Student: The target is fatty acyl-CoA reductase from Mesangiospermae.

Target sequence: MELGSVIQVLENKTILVTGATGFLAKIFVEKILRVQPNVKKLYLLVRAADAKSASQRLQNEVIAKDLYRVLREKLGANWNSFISEKVTSVPGDITLENLGVKDSNLVEEMWREVNIVVNVAATTNFDDRYDVH

Starting minibinder: SRRRRRRRGIFVINLVAPGASPDEVREILRQAREQREELLREAEENGDAEVIEGVFRLYLSVLSYLN

Computed backbone of the complex, before any changes:
Amino acid sequence: MELGSVIQVLENKTILVTGATGFLAKIFVEKILRVQPNVKKLYLLVRAADAKSASQRLQNEVIAKDLYRVLREKLGANWNSFISEKVTSVPGDITLENLGVKDSNLVEEMWREVNIVVNVAATTNFDDRYDVH
Amino acid sequence: SRRRRRRRGIFVINLVAPGASPDEVREILRQAREQREELLREAEENGDAEVIEGVFRLYLSVLSYLN
């Protein structure tokens, strides 16, 4: 099966990604957004105290990075609206019940909408990669 | 409620970041294939099976690029 055909199956799908500030997850997310812009939504689980902090981590540690520069430049003025539509940062912690998500409305939305969870598991001795900055 | 808390309707795919030795990369790929087979056996014919396959093919594409 060719990659283009495989990426087409993600059209209109909702995916929850954990470890979203990690190396693999950033590349995975960038590739989805670049090659399947008609994905319905990506929920990115980020260790953070609240929604504002999660949003700032997403901005600073993920989508502002050079990895996303080409996609950002291609979308130009549409970048912010594209990200707002396609990406939702979720304050949480994968080690906790309900992924540590405190907002019950968000939990219900995710549970209803998510087609699949992609867990980019942190290895034991390398979890500090997420907290260095 | 007692048994309705089972999470059978949403599949979870576990991906491992690269950076391991060649032997560890080989093992990562073996585990990925095994996980894919198990998940596809559990999936009904529906969009879930297609999404599972899509995620694994994307993952393998990323690993191939990084190697």

Tutor: Every structure and outcome here comes from prediction, not from measurement.

Student: The first variant changes the binder's phenylalanine 11 to proline and glycine 54 to alanine. Phe11 makes a backbone hydrogen bond with target Val117, and Gly54 grazes target Val6 and Val9. Is binding tighter or looser?

Tutor: Tighter, by prediction, so this becomes the baseline. Pro11, on the binder's strand, keeps the bond and rests against target Ile116. Ala54, on the second helix, meets target Val6 and Leu10. Either swap may help by adding nonpolar contact.

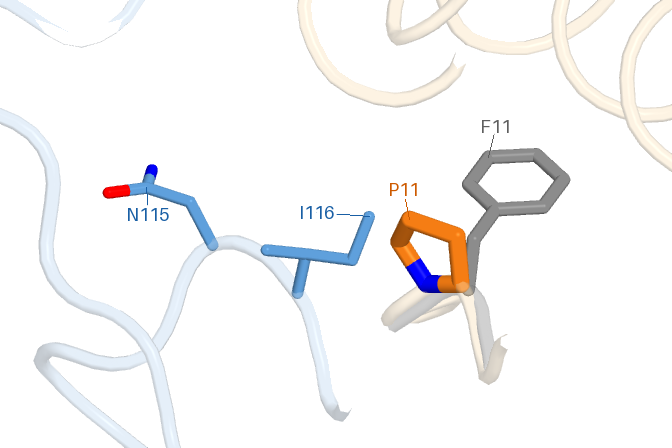
Phenylalanine 11 to proline beside target Asn115 and Ile116, with the old side chain gray, the new orange and the target blue. Here and below, any dashes link polar atoms that lie close in one sampled model; a bond that most other predictions lack is treated as absent in the text.

Student: Do proline 11 to tyrosine, leucine 15 to tyrosine, alanine 17 to histidine and isoleucine 52 to tryptophan disrupt association? The first three bond to the target backbone between Val117 and Ala121; Ile52 brushes target Ile116.

Tutor: Yes, predicted association suffers badly. No reliable binding position emerges, so I can only suspect that the bulky rings crowd the paired strands.

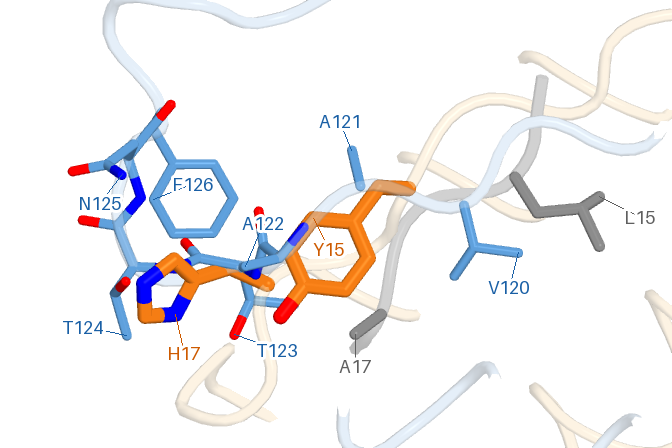
Leucine 15 to tyrosine and alanine 17 to histidine, overlaid on the baseline pose near target Val120 to Phe126.

Student: Assess alanine 54 to threonine with leucine 66 to phenylalanine. Ala54 touches target Val6 and Leu10; Leu66, ending that helix, touches target Phe23 and Ile27.

Tutor: Expect lower affinity. Thr54 adds target Val9, while Phe66 loses Ile27. A polar, branched threonine may suit that greasy patch poorly, or the ring may fit less well than leucine.

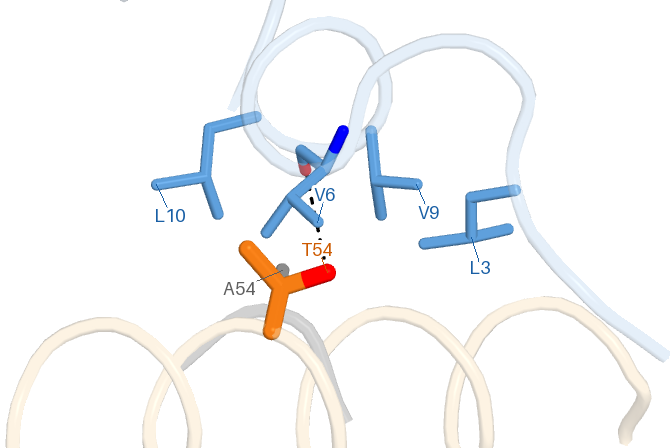
Alanine 54 to threonine near target Val6, Val9 and Leu10.

Student: Is the binder improved by isoleucine 13 to glutamine, asparagine 14 to tyrosine, valine 51 to isoleucine and valine 55 to tyrosine? Asn14 hydrogen-bonds to target Asn119, and the others all touch target Ile116.

Tutor: It appears not; predicted binding is far worse, with no dependable placement. The swaps may break up the nonpolar cluster around Ile116.

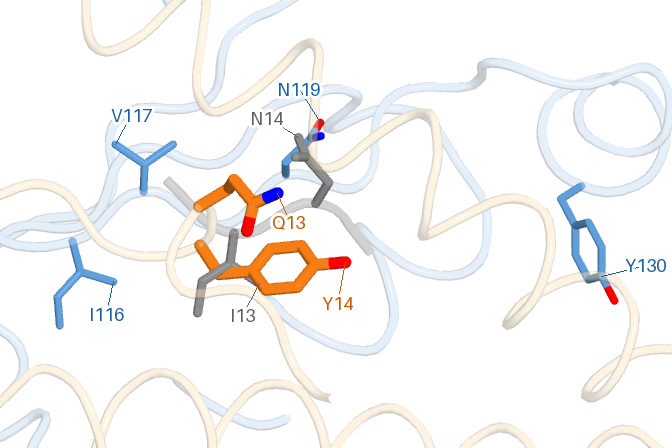
Isoleucine 13 to glutamine and asparagine 14 to tyrosine near target Ile116, Val117 and Asn119.

Student: Do the loop swaps arginine 8 to lysine and glycine 19 to lysine enhance binding? Arg8 has no stable partner, and Gly19 skims target Thr123.

Tutor: No, they reduce modelled binding. Both lysines only graze the target, and binder Glu24 leaves target Phe126. Perhaps the loop needs glycine's flexibility.

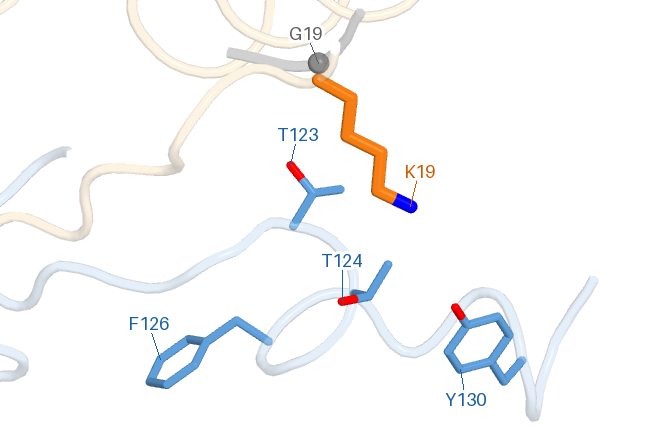
Glycine 19 to lysine near target Thr123 and Thr124.

Student: Any benefit from isoleucine 52 to methionine and leucine 66 to tryptophan? Ile52 hardly reaches target Ile116, while Leu66 lies against target Phe23 and Ile27.

Tutor: None. They are a large predicted liability, leaving no trustworthy pose. Tryptophan may be too big for that spot.

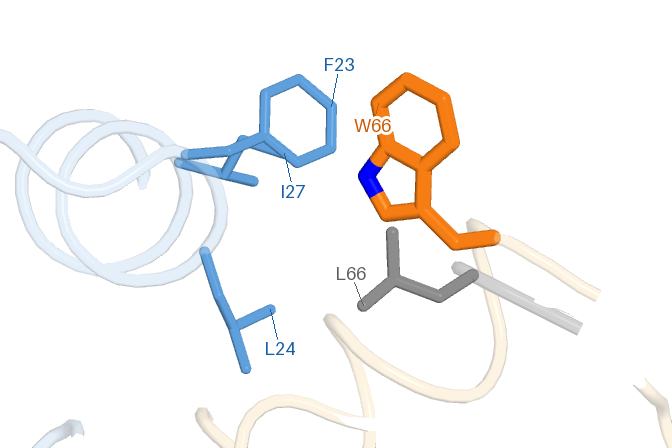
Leucine 66 to tryptophan near target Phe23, Leu24 and Ile27.

Student: Take proline 11 to leucine, leucine 29 to isoleucine, glutamate 45 to aspartate and alanine 54 to glycine. Pro11 touches target Ile116, Ala54 touches target Val6 and Leu10, and the others lack steady contacts. Tighter or looser?

Tutor: Looser, in the model. Leu11 makes backbone bonds but gives up Ile116, and Gly54 scarcely reaches the target. Losing those nonpolar contacts probably matters.

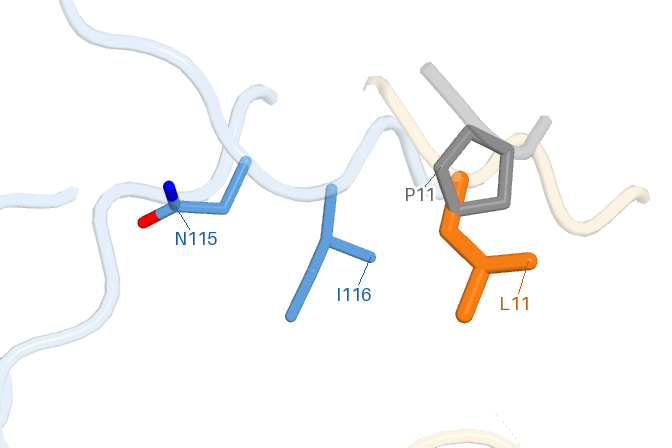
Proline 11 to leucine beside target Asn115 and Ile116.

Student: Do glutamate 27 to leucine and leucine 58 to asparagine disrupt association? Glu27, on the first helix, has no lasting contact; Leu58, on the second, meets target Ile7, Phe28 and Lys31.

Tutor: No, predicted association is about the same, and the baseline stays. Leu27 reaches target Phe126, and Asn58 hydrogen-bonds to the backbone of target Phe28. These gains may offset packing lost at target Val6 and Val9.

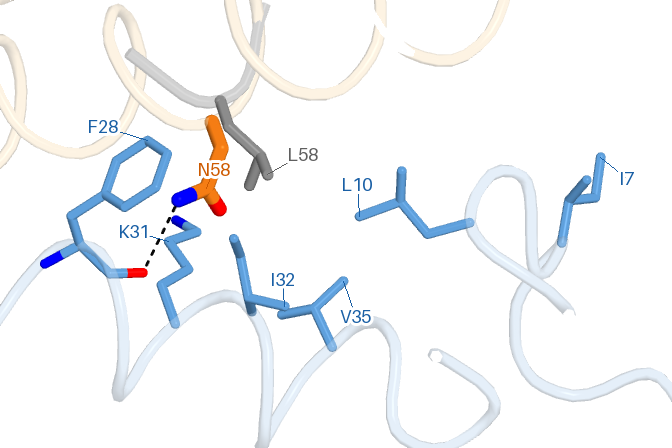
Leucine 58 to asparagine near target Phe28, Lys31 and Ile32.

Student: Assess arginine 8 to lysine with glutamate 27 to alanine. Neither old residue steadily touches the target.

Tutor: Predicted affinity roughly holds, so the baseline stands. Neither new residue finds a partner. Since Lys8 seems harmless here, Lys19 is the likelier culprit in the double-lysine variant.

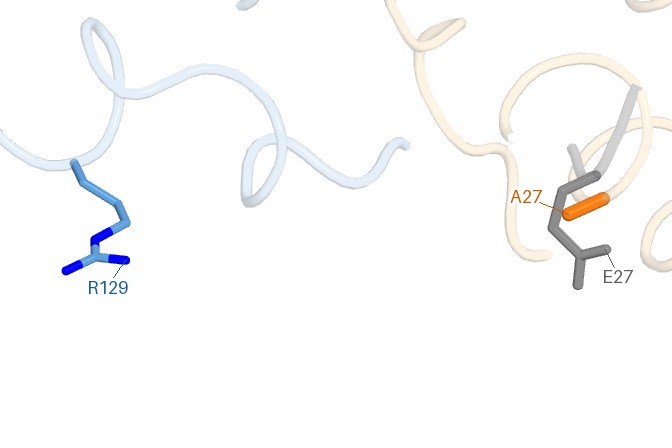
Glutamate 27 to alanine, shown with target Arg129.

Student: Is the binder improved by glutamate 27 to valine, valine 51 to aspartate, serine 61 to threonine and leucine 66 to lysine? Glu27 is unengaged, Val51 touches target Lys13 and Ile116, Ser61 hydrogen-bonds to target Lys31, and Leu66 covers target Phe23 and Ile27.

Tutor: It appears not; computed binding worsens greatly, and the binder shifts. Asp51 forms a salt bridge with Lys13 but leaves Ile116, Thr61 drops the Lys31 bond, and Lys66 disengages. Charges probably substitute poorly for those nonpolar contacts.

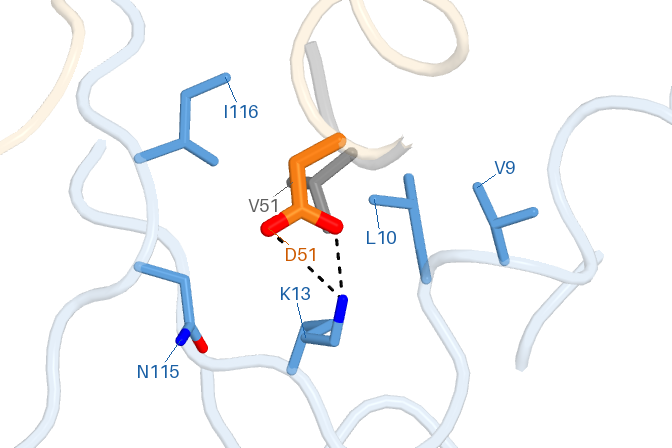
Valine 51 to aspartate near target Lys13 and Ile116.

Student: Do proline 11 to arginine and alanine 54 to valine enhance binding? Pro11 sits on target Ile116, and Ala54 on target Val6 and Leu10.

Tutor: No, predicted binding falls steeply. Val54 touches more of the target helix, but binder Ile10, Arg11 and Val55 all lose Ile116. Valine may wedge the surfaces apart, though arginine could share the blame.

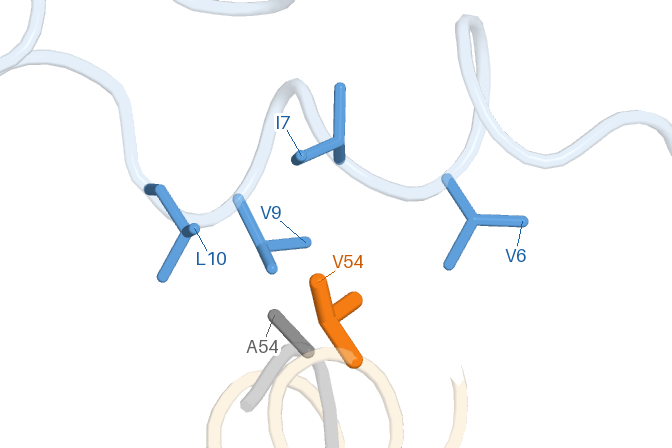
Alanine 54 to valine near target Val6, Ile7, Val9 and Leu10.

Student: Any benefit from proline 11 to glycine, glutamate 50 to isoleucine, valine 51 to tryptophan and serine 61 to glutamate? Their target partners are, respectively, Ile116, Val9, Lys13 with Ile116, and Lys31.

Tutor: None; the prediction is far worse. With no credible placement, contacts cannot explain why, but a floppier strand or crowding by tryptophan is plausible.

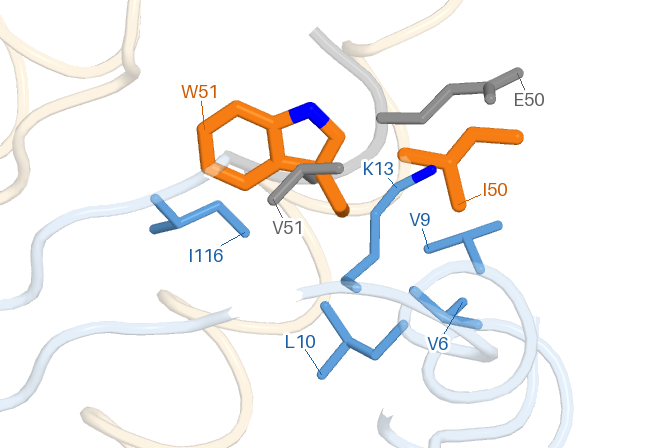
Valine 51 to tryptophan and glutamate 50 to isoleucine near target Val9, Lys13 and Ile116.

Student: What about glutamine 31 to tyrosine with valine 51 to tryptophan? Binder Gln31 has no regular partner, and Val51 meets target Lys13 and Ile116. Tighter or looser?

Tutor: Much looser, as modelled. Tyr31 gains target Phe126, but Trp51 loses Ile116 and binder Val55 loses target Val118. That suggests tryptophan is too bulky here.

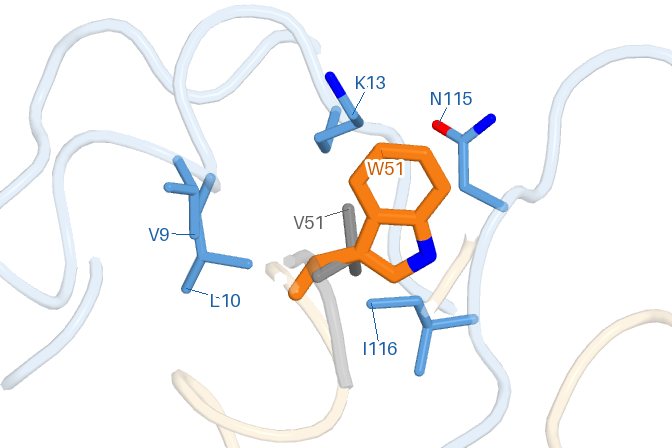
Valine 51 to tryptophan near target Lys13, Asn115 and Ile116.

Student: Do arginine 7 to isoleucine, isoleucine 13 to leucine, alanine 17 to glutamate and serine 61 to aspartate disrupt association? Arg7 is unengaged, Ile13 touches target Ile116, Ala17 touches target Leu24 and Thr123, and Ser61 bonds to target Lys31.

Tutor: No, predicted association is promoted, and all four join the baseline. Binder Ile7 settles against target Trp111, while Leu13 keeps only the backbone bonds. Glu17 hydrogen-bonds to the backbone of target Phe23 and Leu24, and Asp61 forms a salt bridge with Lys31. Carboxylates suit both backbone amides and lysine, which may explain the gain, but no swap is isolated.

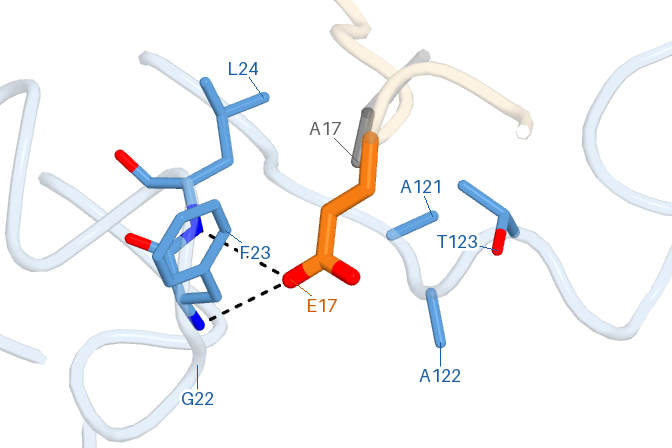
Alanine 17 to glutamate near target Gly22, Phe23 and Leu24.

Student: Assess valine 16 to glutamine with tyrosine 59 to methionine. Val16, on the strand, touches target Thr123; Tyr59, on the second helix, grazes target Leu24 and Phe28.

Tutor: Expect higher affinity; both swaps enter the baseline. Gln16 makes only glancing contacts, whereas Met59 nestles against Leu24 and Phe28. Its flexible, nonpolar chain may fit better than a rigid ring. Binder Arg8 also gains a salt bridge with target Glu108, and the credit remains uncertain.

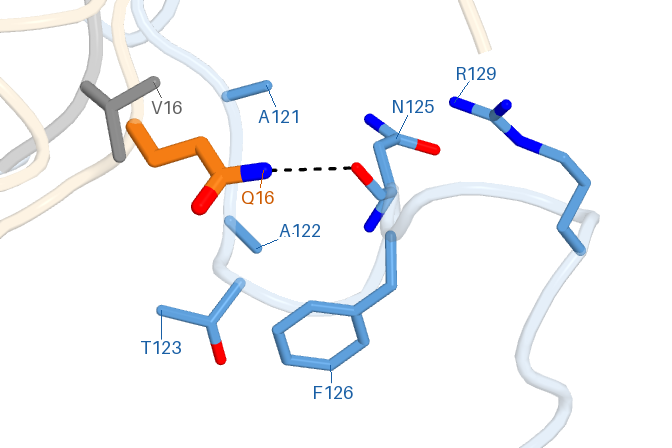
Valine 16 to glutamine near target Thr123, Asn125 and Phe126.

Student: Is the binder improved by arginine 3 to lysine, leucine 15 to valine, glutamate 53 to aspartate and methionine 59 to histidine? Arg3 and Glu53 make little or no contact. Leu15 and Met59 share target Leu24, and Met59 also meets target Phe28.

Tutor: It appears not; predicted binding worsens sharply. Val15 loses Leu24 and a backbone bond to target Ala121, while the more polar His59 merely brushes Phe28. Uncovering this nonpolar patch is a likely cost.

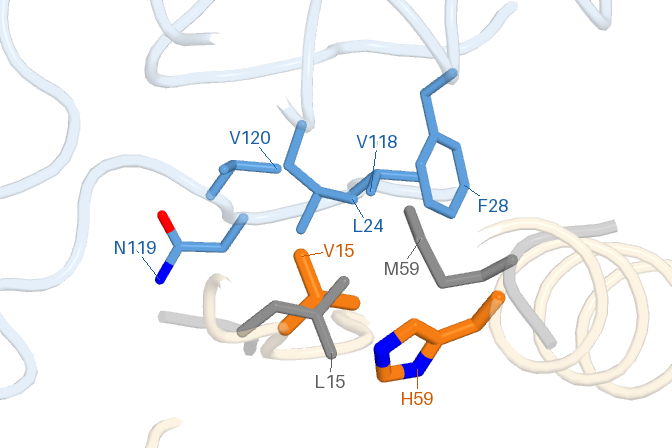
Leucine 15 to valine and methionine 59 to histidine near target Leu24, Phe28 and Val118.

Student: Do isoleucine 7 to leucine, leucine 13 to asparagine, alanine 54 to valine and arginine 57 to asparagine enhance binding? Binder Ile7 touches target Trp111, and Leu13 pairs with the target strand. Ala54 and Arg57 share target Val6, and Arg57 bonds to target Met1.

Tutor: No, computed binding is greatly reduced, with no convincing pose. Asparagine may weaken the strand and Val54 may crowd the target helix, but both are guesses.

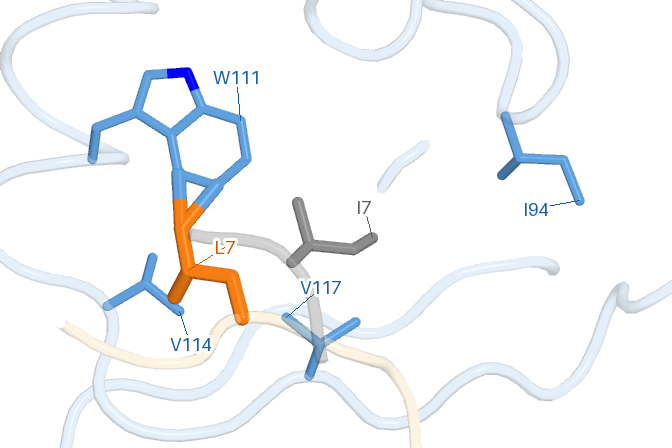
Isoleucine 7 to leucine near target Trp111 and Val114.

Student: Any benefit from arginine 3 to isoleucine, isoleucine 10 to methionine, asparagine 14 to histidine and valine 51 to leucine? Arg3 is unengaged, Ile10 touches target Trp111, Val114 and Ile116, Asn14 bonds to target Asn119, and Val51 also touches Ile116.

Tutor: None; they are a predicted liability. His14 keeps the bond and Leu51 adds target Asn115, but Met10 loses Ile116 and binder Arg8 loses its salt bridge. Those losses may outweigh the additions.

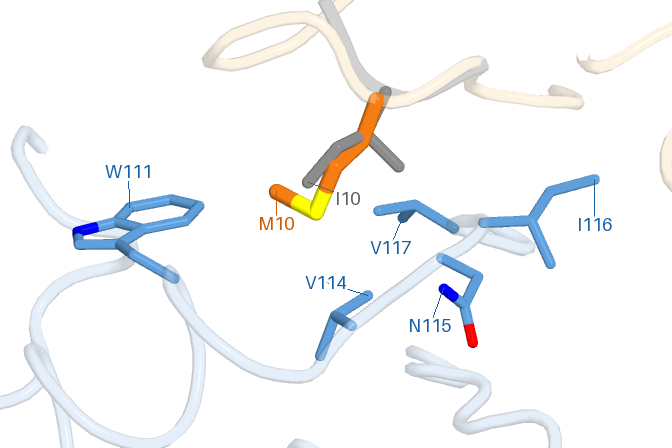
Isoleucine 10 to methionine near target Trp111, Val114 and Ile116.

Student: Consider leucine 15 to methionine and valine 51 to leucine, where the old side chains touch target Leu24 and Ile116 respectively. Tighter or looser?

Tutor: Looser, by prediction. Both new side chains keep those partners and add others, yet binder Ala54 loses target Leu10. The larger Leu51 may nudge the helix, though the contacts give no clear explanation.

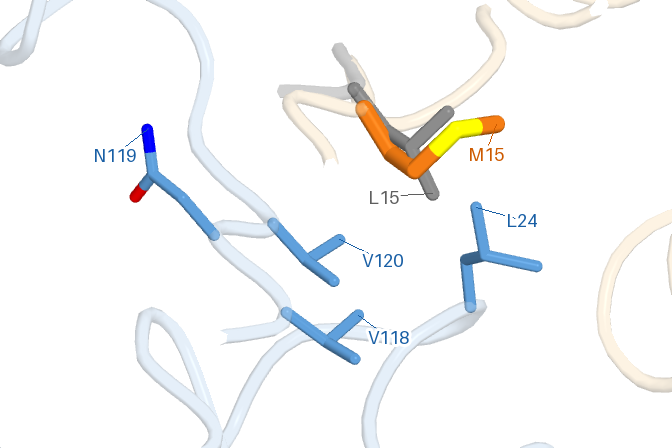
Leucine 15 to methionine near target Leu24 and Val120.

Student: Which design is best overall?

Tutor: The baseline carrying Ile7, Pro11, Leu13, Gln16, Glu17, Ala54, Met59 and Asp61. It is predicted to bind far better than the start, with a confidently modelled interface.

Its sequence: SRRRRRIRGIPVLNLQEPGASPDEVREILRQAREQREELLREAEENGDAEVIEAVFRLMLDVLSYLN

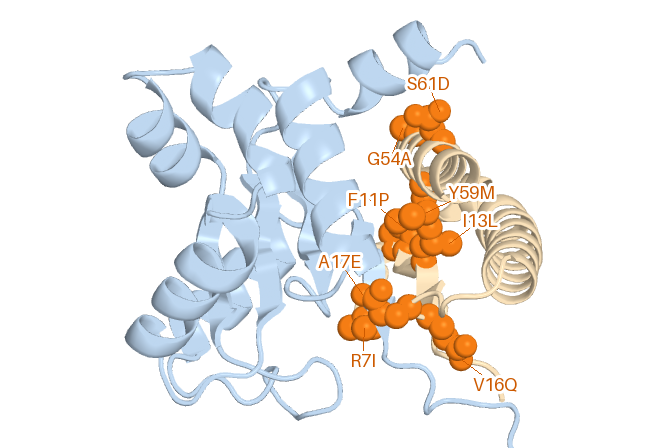
The final complex, with the target pale blue, the binder pale orange and the changed side chains as orange spheres.

Student: What does this target want from a binder?

Tutor: The predictions favor a strand whose backbone, at binder positions 11, 13, 15 and 17, pairs with target Val117, Asn119 and Ala121. Around it they favor closely fitting nonpolar side chains: binder Ile7 and Ile10 on target Trp111, and binder Pro11, Val51 and Val55 on target Ile116. A small Ala54 suits target Val6, Val9 and Leu10, while binder Met59, Val62, Leu63 and Leu66 cover the target patch of Phe23, Leu24, Ile27 and Phe28.

They favor charges with suitable partners: binder Glu17 at the backbone of target Phe23 and Leu24, Asp61 at target Lys31, and Arg8 at target Glu108.

Because the swaps come in groups, single-position lessons are inferences. Still, the predictions argue against polar residues at binder position 13, replacing Leu15, enlarging or charging position 51, branching at 54, and rings or lysine at 66. Touching more of the target does not by itself improve predicted binding.